The starting design was a nanobody modelled against a bacterial DUF6841 domain-containing protein, with all three CDR loops and part of its framework resting on a largely helical patch. Nothing was measured in a laboratory: all structures and effects on binding were computed.

Target sequence: MKHPDRTTLLATLLLTISVSLLSNAPAAGQELSAAQTALIEAQAQRHVERYYNFYYERNPEALSTEIFTLPWYTLGANGITARSTEAENLAFFSSAIAGLLDRGWDKSTFRTKTVCVLNAGSAIVSGTNTRSRADGSIMSVGGVSYMLGTTSEGWRIFSFASHPPDKLLDCADG

Starting nanobody: QVQLQESGGGLVQAGGSLRLSCAASGSISSAPSAGWYRQAPGKQREFVAISRPGGTRYAGSVKGRFTISRDNAKNTVYLQMNSLEPEDTAVYYCNVWIGRVLYWGQGTQVTVSA

In silico complex, binder last:
Amino acid sequence: MKHPDRTTLLATLLLTISVSLLSNAPAAGQELSAAQTALIEAQAQRHVERYYNFYYERNPEALSTEIFTLPWYTLGANGITARSTEAENLAFFSSAIAGLLDRGWDKSTFRTKTVCVLNAGSAIVSGTNTRSRADGSIMSVGGVSYMLGTTSEGWRIFSFASHPPDKLLDCADG
Amino acid sequence: QVQLQESGGGLVQAGGSLRLSCAASGSISSAPSAGWYRQAPGKQREFVAISRPGGTRYAGSVKGRFTISRDNAKNTVYLQMNSLEPEDTAVYYCNVWIGRVLYWGQGTQVTVSA
Repeated sequence: MKHPDRTTLLATLLLTISVSLLSNAPAAGQELSAAQTALIEAQAQRHVERYYNFYYERNPEALSTEIFTLPWYTLGANGITARSTEAENLAFFSSAIAGLLDRGWDKSTFRTKTVCVLNAGSAIVSGTNTRSRADGSIMSVGGVSYMLGTTSEGWRIFSFASHPPDKLLDCADG
Repeated sequence: QVQLQESGGGLVQAGGSLRLSCAASGSISSAPSAGWYRQAPGKQREFVAISRPGGTRYAGSVKGRFTISRDNAKNTVYLQMNSLEPEDTAVYYCNVWIGRVLYWGQGTQVTVSA
């Protein structure tokens, strides 16, 4: 015995769900809802946490392939530098880890000050990077602001700037 | 050029134990870290354990069951794996930072049967 009303109901529900999802998408230039903003904040912060975890693991392969866009940029006091390939990223992160280890580094800890959601597909995460030695002593504290966006593979860091810890961003509207 | 060779893998029943060894062809006494990773069929390589001067860390899925250790006199890194489950089935790789280079082993197969 068939249940054609259940089949018809499932088809109607699928159509209604599809229309509802499309109608809830924000148009270009419209404000995000508070719920959408909170989701994007959490996603951007989790991506920065993944970045710091791969340093903790001494994993330059994951740093080179899973965290950044290609190209991506460092905005430094002496200008902008880019890495455009996975091979350049692997060399960059391998050298960065080796240099940190040479100086007695054990781990970096990021503390988020703010997450500024710019639109549905982009955010800035601003906070402090504390580098410490194995005995727990502090090597350095610096400020850093990461610009992130969405790609077909998920969230990625497009660029960041290192700066004094008192230069952290603060979002308008609080 | 340092080479790493894993050994101690094999077939084991669920609930069993294995000890993996990672023998280095050169000294690891000054190595700032040593670690273990695994790759199951059809999955990406994932973190298992790391030993650093500041302490150890384990993946949540193996914490309390696996223990990383080193024997610098033998230039060997170990992974003691207890209470093995079928989900632990993978090729296991070690790595060691020596000087300014991260070295990887070739891998050893661990298969856990139900």

Numbering runs sequentially along each chain, not by an antibody scheme. The binder's Trp97 lay against target Arg58, Ile97, Ala98 and Leu101, while its framework residues Tyr37 and Phe47 met target Glu57. Binder Arg52 and Arg100 formed salt bridges with target Asp106 and Asp102, respectively. This design was the first template, the running best from which each variant was made and against which it was judged.

The first variant combined Pro32Asp in CDR1 with Arg52Trp in CDR2. Pro32 had touched target Leu101, and Arg52 had hydrogen-bonded to target Tyr56 and Asp106. The modelled interface deteriorated sharply, leaving no reliable pose. Placing a charge beside leucine and removing a salt bridge could both have contributed.

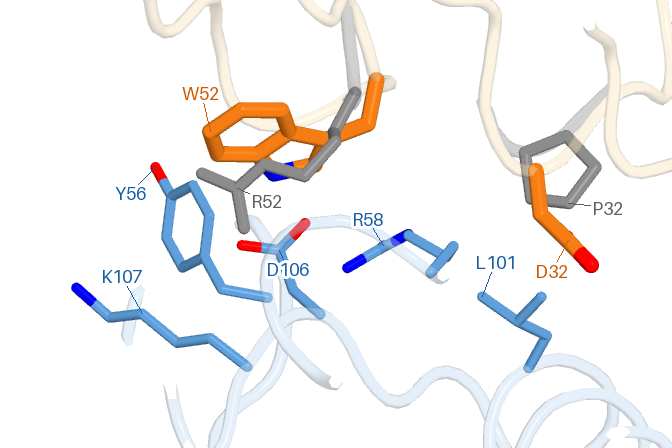
Pro32Asp and Arg52Trp on the template's pose, with old side chains gray, new ones orange, and target Tyr56, Leu101 and Asp106 blue. These views use one predicted model apiece and draw its polar contacts as dashes; the description keeps to bonds found in a majority of the models.

Trp97Phe changed the CDR3 ring that rested on target Arg58, Ile97, Ala98 and Leu101. This variant was predicted to bind far better and became the template. Phenylalanine kept those partners and added target Pro60, suggesting that the smaller ring fitted this mostly nonpolar surface more comfortably. Elsewhere, binder Arg100 traded its salt bridge for a hydrogen bond to target Ser95.

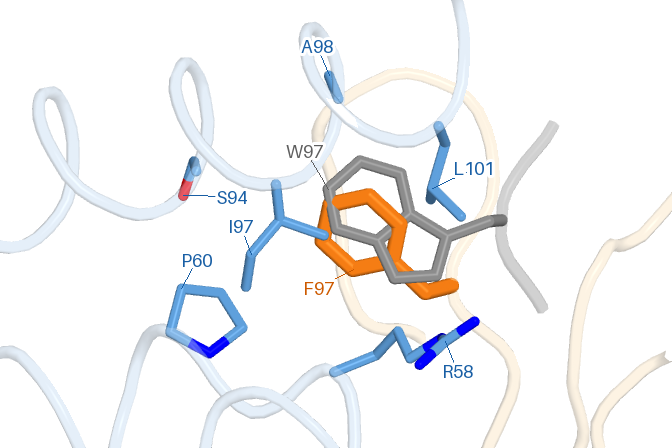
Trp97Phe among target Arg58, Pro60, Ile97, Ala98 and Leu101.

Thr56Ser and Arg57Lys came together in CDR2. Thr56 had only grazed target Tyr56, whereas Arg57 lay against that ring and hydrogen-bonded to target Asn53. The modelled interaction got much weaker, and the binder could not be placed with confidence. Lysine keeps the charge but lacks arginine's flat, hydrogen-bonding head, a plausible cause, though the edits were not separated.

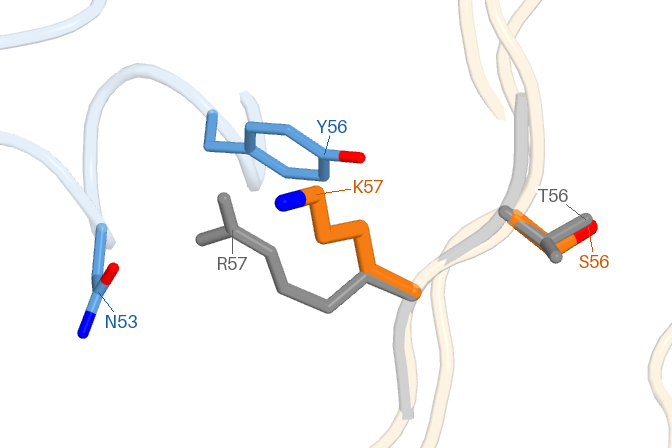
Thr56Ser and Arg57Lys on the template's pose, near target Asn53 and Tyr56.

Pro32Leu replaced the proline touching target Leu101. It was predicted to destabilize the complex greatly, and no dependable contacts emerged. Since leucine is also nonpolar, proline's compact shape or its restraint on the loop probably mattered.

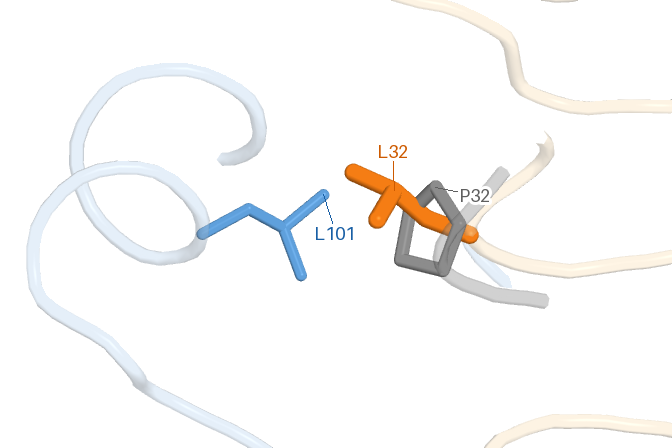
Pro32Leu beside target Leu101.

Ile50Lys altered a CDR2 residue nestled against target Tyr56 and Glu57. Predicted binding was far worse, with no settled pose. Despite the nearby glutamate, lysine may have been costly to bury, particularly close to target Arg58.

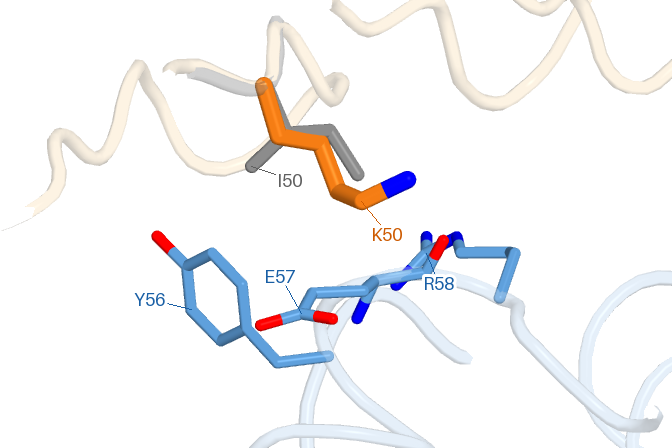
Ile50Lys on the template's pose, with target Tyr56, Glu57 and Arg58.

Arg57Trp exchanged the arginine that met target Asn53 and Tyr56 for a bulky aromatic residue. The modelled interface deteriorated severely, and its geometry became uncertain. A flat side chain alone was apparently insufficient without arginine's flexibility, charge or hydrogen bonding.

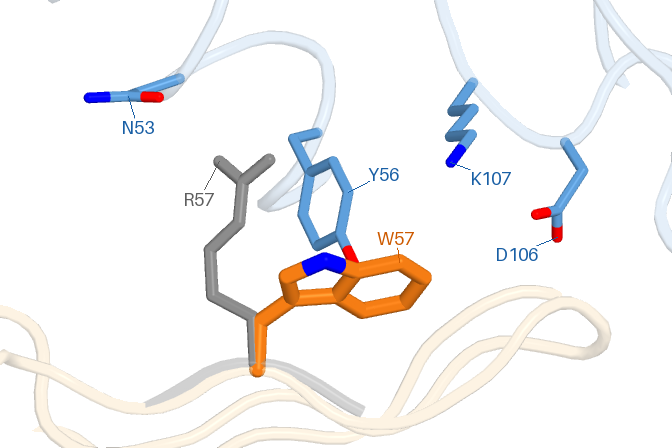
Arg57Trp on the template's pose, near target Asn53, Tyr56, Asp106 and Lys107.

The next variant paired Ser33Pro with Ile50Gln. Ser33 had brushed target Arg58, and Ile50 had leaned on target Tyr56 and Glu57. The pair was predicted to destabilize the complex substantially, and gave no trustworthy placement. Proline may have distorted CDR1, or glutamine may have been too polar for position 50.

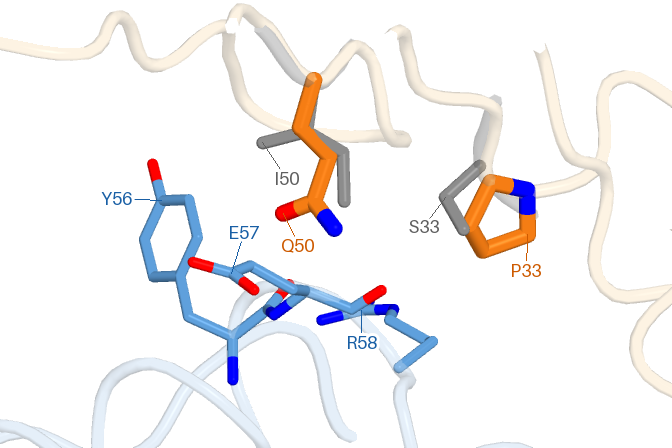
Ser33Pro and Ile50Gln on the template's pose, with target Tyr56, Glu57 and Arg58.

Thr56Phe enlarged a residue at the fringe of target Tyr56, while Phe97Gln replaced the ring contacting target Arg58, Pro60, Ile97, Ala98 and Leu101. The modelled interaction became far weaker, with no convincing pose. Losing the ring's nonpolar packing was a likely cause, although added bulk at binder position 56 could also have hurt.

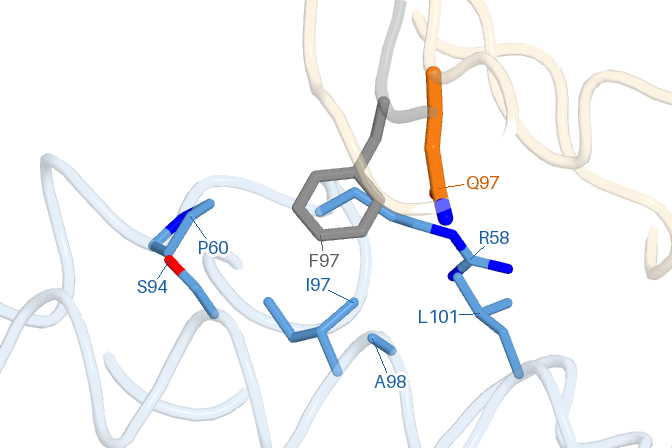
Phe97Gln on the template's pose, among target Arg58, Pro60, Ile97 and Leu101.

Ile50Met was combined with Leu102Val in CDR3. Ile50 had touched target Tyr56 and Glu57, and Leu102 had touched target Asn59 and Pro60. The modelled interface improved, and both edits joined Phe97 in the template. The pose shifted: Met50 lay along target Glu57 and Arg58, while Val102 only skimmed target Ser94. Binder Ser33 gained a hydrogen bond to target Arg58, binder Tyr37 moved its hydrogen bonds to the backbone of target Glu57 and Arg58, and binder Arg52 lost its bond to target Tyr56. Flexible methionine and smaller valine may have allowed this resettling, but neither could be credited alone.

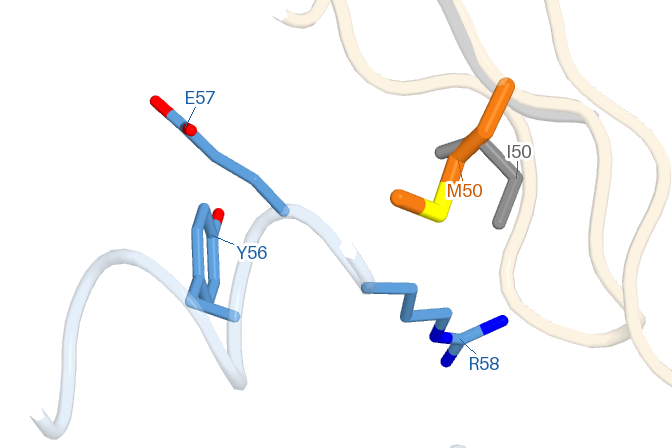
Ile50Met near target Tyr56, Glu57 and Arg58, with the earlier binder laid onto the new pose.

Pro32Lys and Met50Ile changed the residues resting, respectively, on target Leu101 and on target Glu57 and Arg58. This variant was predicted to bind far worse, and its position was unresolved. Because isoleucine had supported a pose in earlier templates, suspicion fell mainly on the proline's replacement.

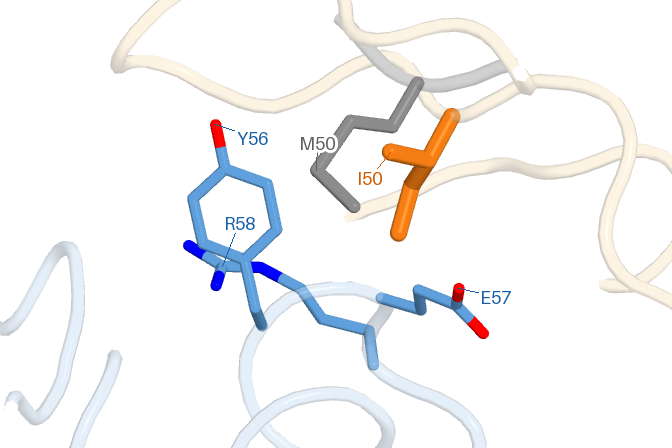
Met50Ile beside target Tyr56, Glu57 and Arg58.

Ser33Arg and Arg52Tyr replaced the serine hydrogen-bonded to target Arg58 and an arginine paired with target Asp106. The modelled interaction got much weaker. The binder adopted a different pose, in which Arg33 bonded to the backbone of target Arg58 and Tyr52 lay against target Glu61. Crowding at position 33, loss of the salt bridge, or both may have displaced it.

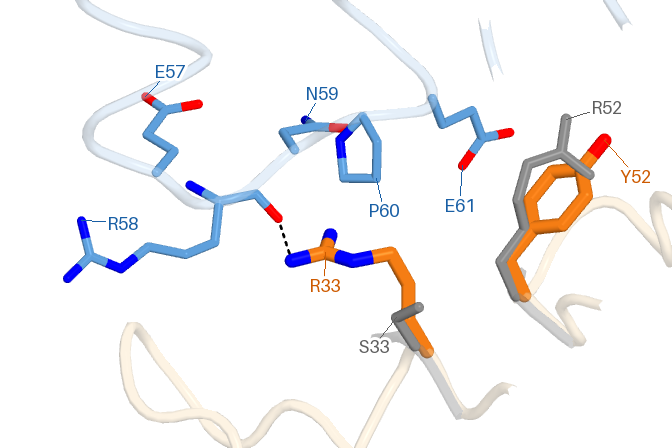
Ser33Arg and Arg52Tyr near target Arg58 and Glu61, with the earlier binder laid onto the new pose.

Phe97Trp restored the original ring where phenylalanine touched target Arg58, Ile97, Ala98 and Leu101. The edit was predicted to destabilize the complex. Tryptophan kept those partners and also reached target Pro60 and Ser94, but binder Ser33 lost its hydrogen bond to target Arg58. The larger ring perhaps disturbed that arginine, so broader contact need not mean a better fit.

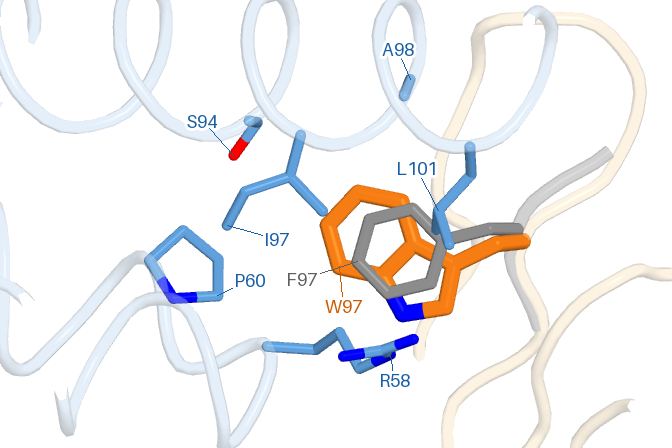
Phe97Trp among target Arg58, Pro60, Ser94, Ile97, Ala98 and Leu101.

Arg57Lys was next paired with Arg100Asn. In this template, Arg57 hydrogen-bonded to target Tyr56 and Asp106 and formed a salt bridge with the latter, while Arg100 paired with target Asp102. The modelled interface deteriorated greatly, yielding no credible pose. Lysine probably could not reproduce arginine's network, and neutral asparagine could not keep a salt bridge, though their shares were unknown.

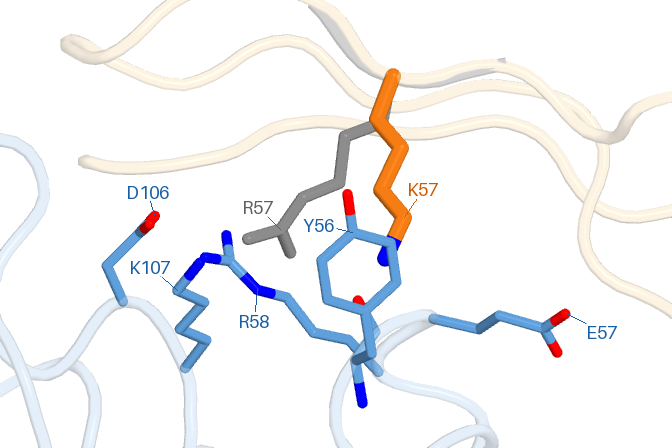
Arg57Lys on the template's pose, near target Tyr56, Arg58 and Asp106.

Met50Arg and Arg100Thr replaced the methionine along target Glu57 and Arg58 and the arginine at target Asp102. Binding was predicted to be far worse, and no new contacts could be trusted. As with lysine earlier, a positive charge at position 50 may have been unwelcome, and the missing salt bridge could have added to the cost.

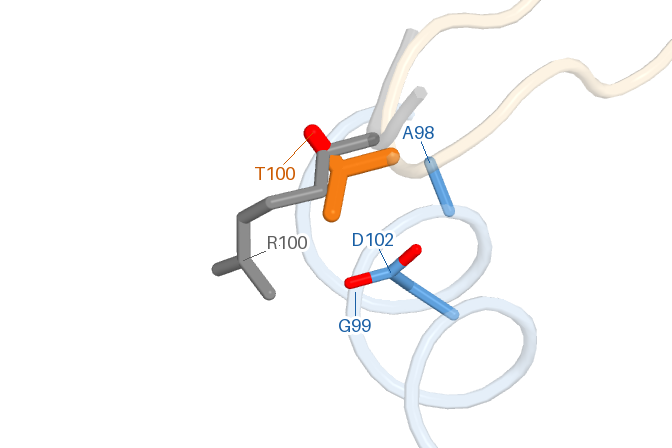
Arg100Thr on the template's pose, with target Ala98, Gly99 and Asp102.

Pro32Lys and Ser33Ala altered the CDR1 neighbours that touched target Leu101 and hydrogen-bonded to target Arg58, respectively. The modelled interaction weakened sharply, leaving the pose in doubt. Alanine cannot make serine's side-chain hydrogen bond, but losing the proline may have sufficed, since every variant lacking it fared badly.

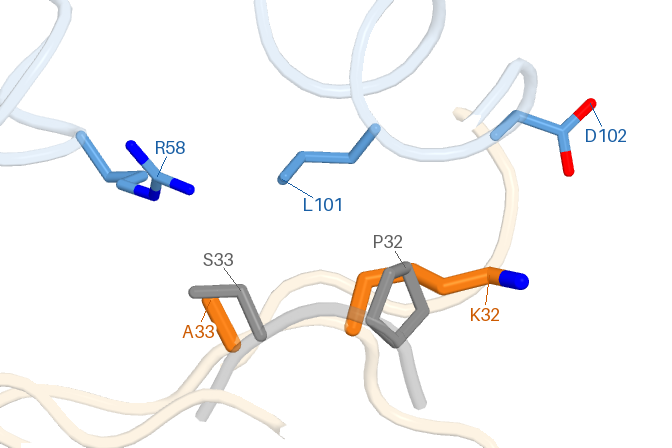
Pro32Lys and Ser33Ala near target Arg58, Leu101 and Asp102.

The best design overall carried Ile50Met, Trp97Phe and Leu102Val. It was predicted to bind far better than the starting nanobody, and its interface was modelled with confidence.

Final nanobody: QVQLQESGGGLVQAGGSLRLSCAASGSISSAPSAGWYRQAPGKQREFVAMSRPGGTRYAGSVKGRFTISRDNAKNTVYLQMNSLEPEDTAVYYCNVFIGRVVYWGQGTQVTVSA

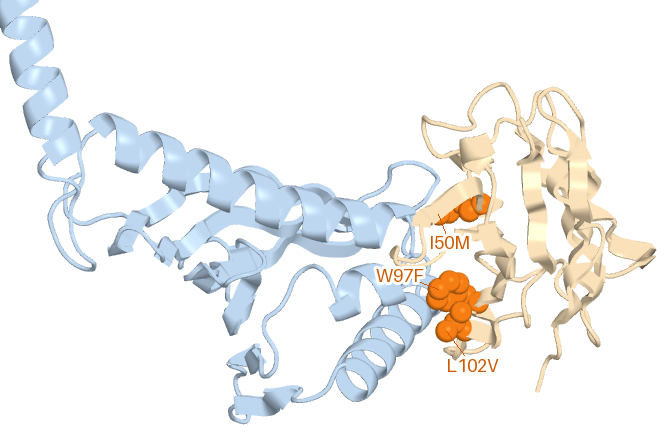
The final complex, with the target pale blue, the binder pale orange, and binder Met50, Phe97 and Val102 as orange spheres.

Against this target, the predictions favored phenylalanine over tryptophan at binder position 97, covering target Arg58, Ile97, Ala98 and Leu101. They favored proline at 32 beside target Leu101 and a nonpolar side chain at 50 along target Glu57, with methionine best when accompanied by valine at 102. Around this core, the preferred design kept a small hydrogen-bonding serine at 33 for target Arg58, arginines at 52 and 57 for target Asp106, and arginine at 100 for target Asp102, although of these only Arg57 was ever edited alone. The unedited framework also contributed: Tyr37 and Phe47 met target Glu57, Arg45 paired with target Glu61, and Trp104 rested on target Pro60.

The predictions argued most directly against replacing binder Pro32 or Arg57, putting a positive charge at 50, or enlarging the ring at 97. Less certainly, because the evidence came from paired edits, they also disfavored glutamine at 50 or 97 and giving up Ser33, Arg52 or Arg100.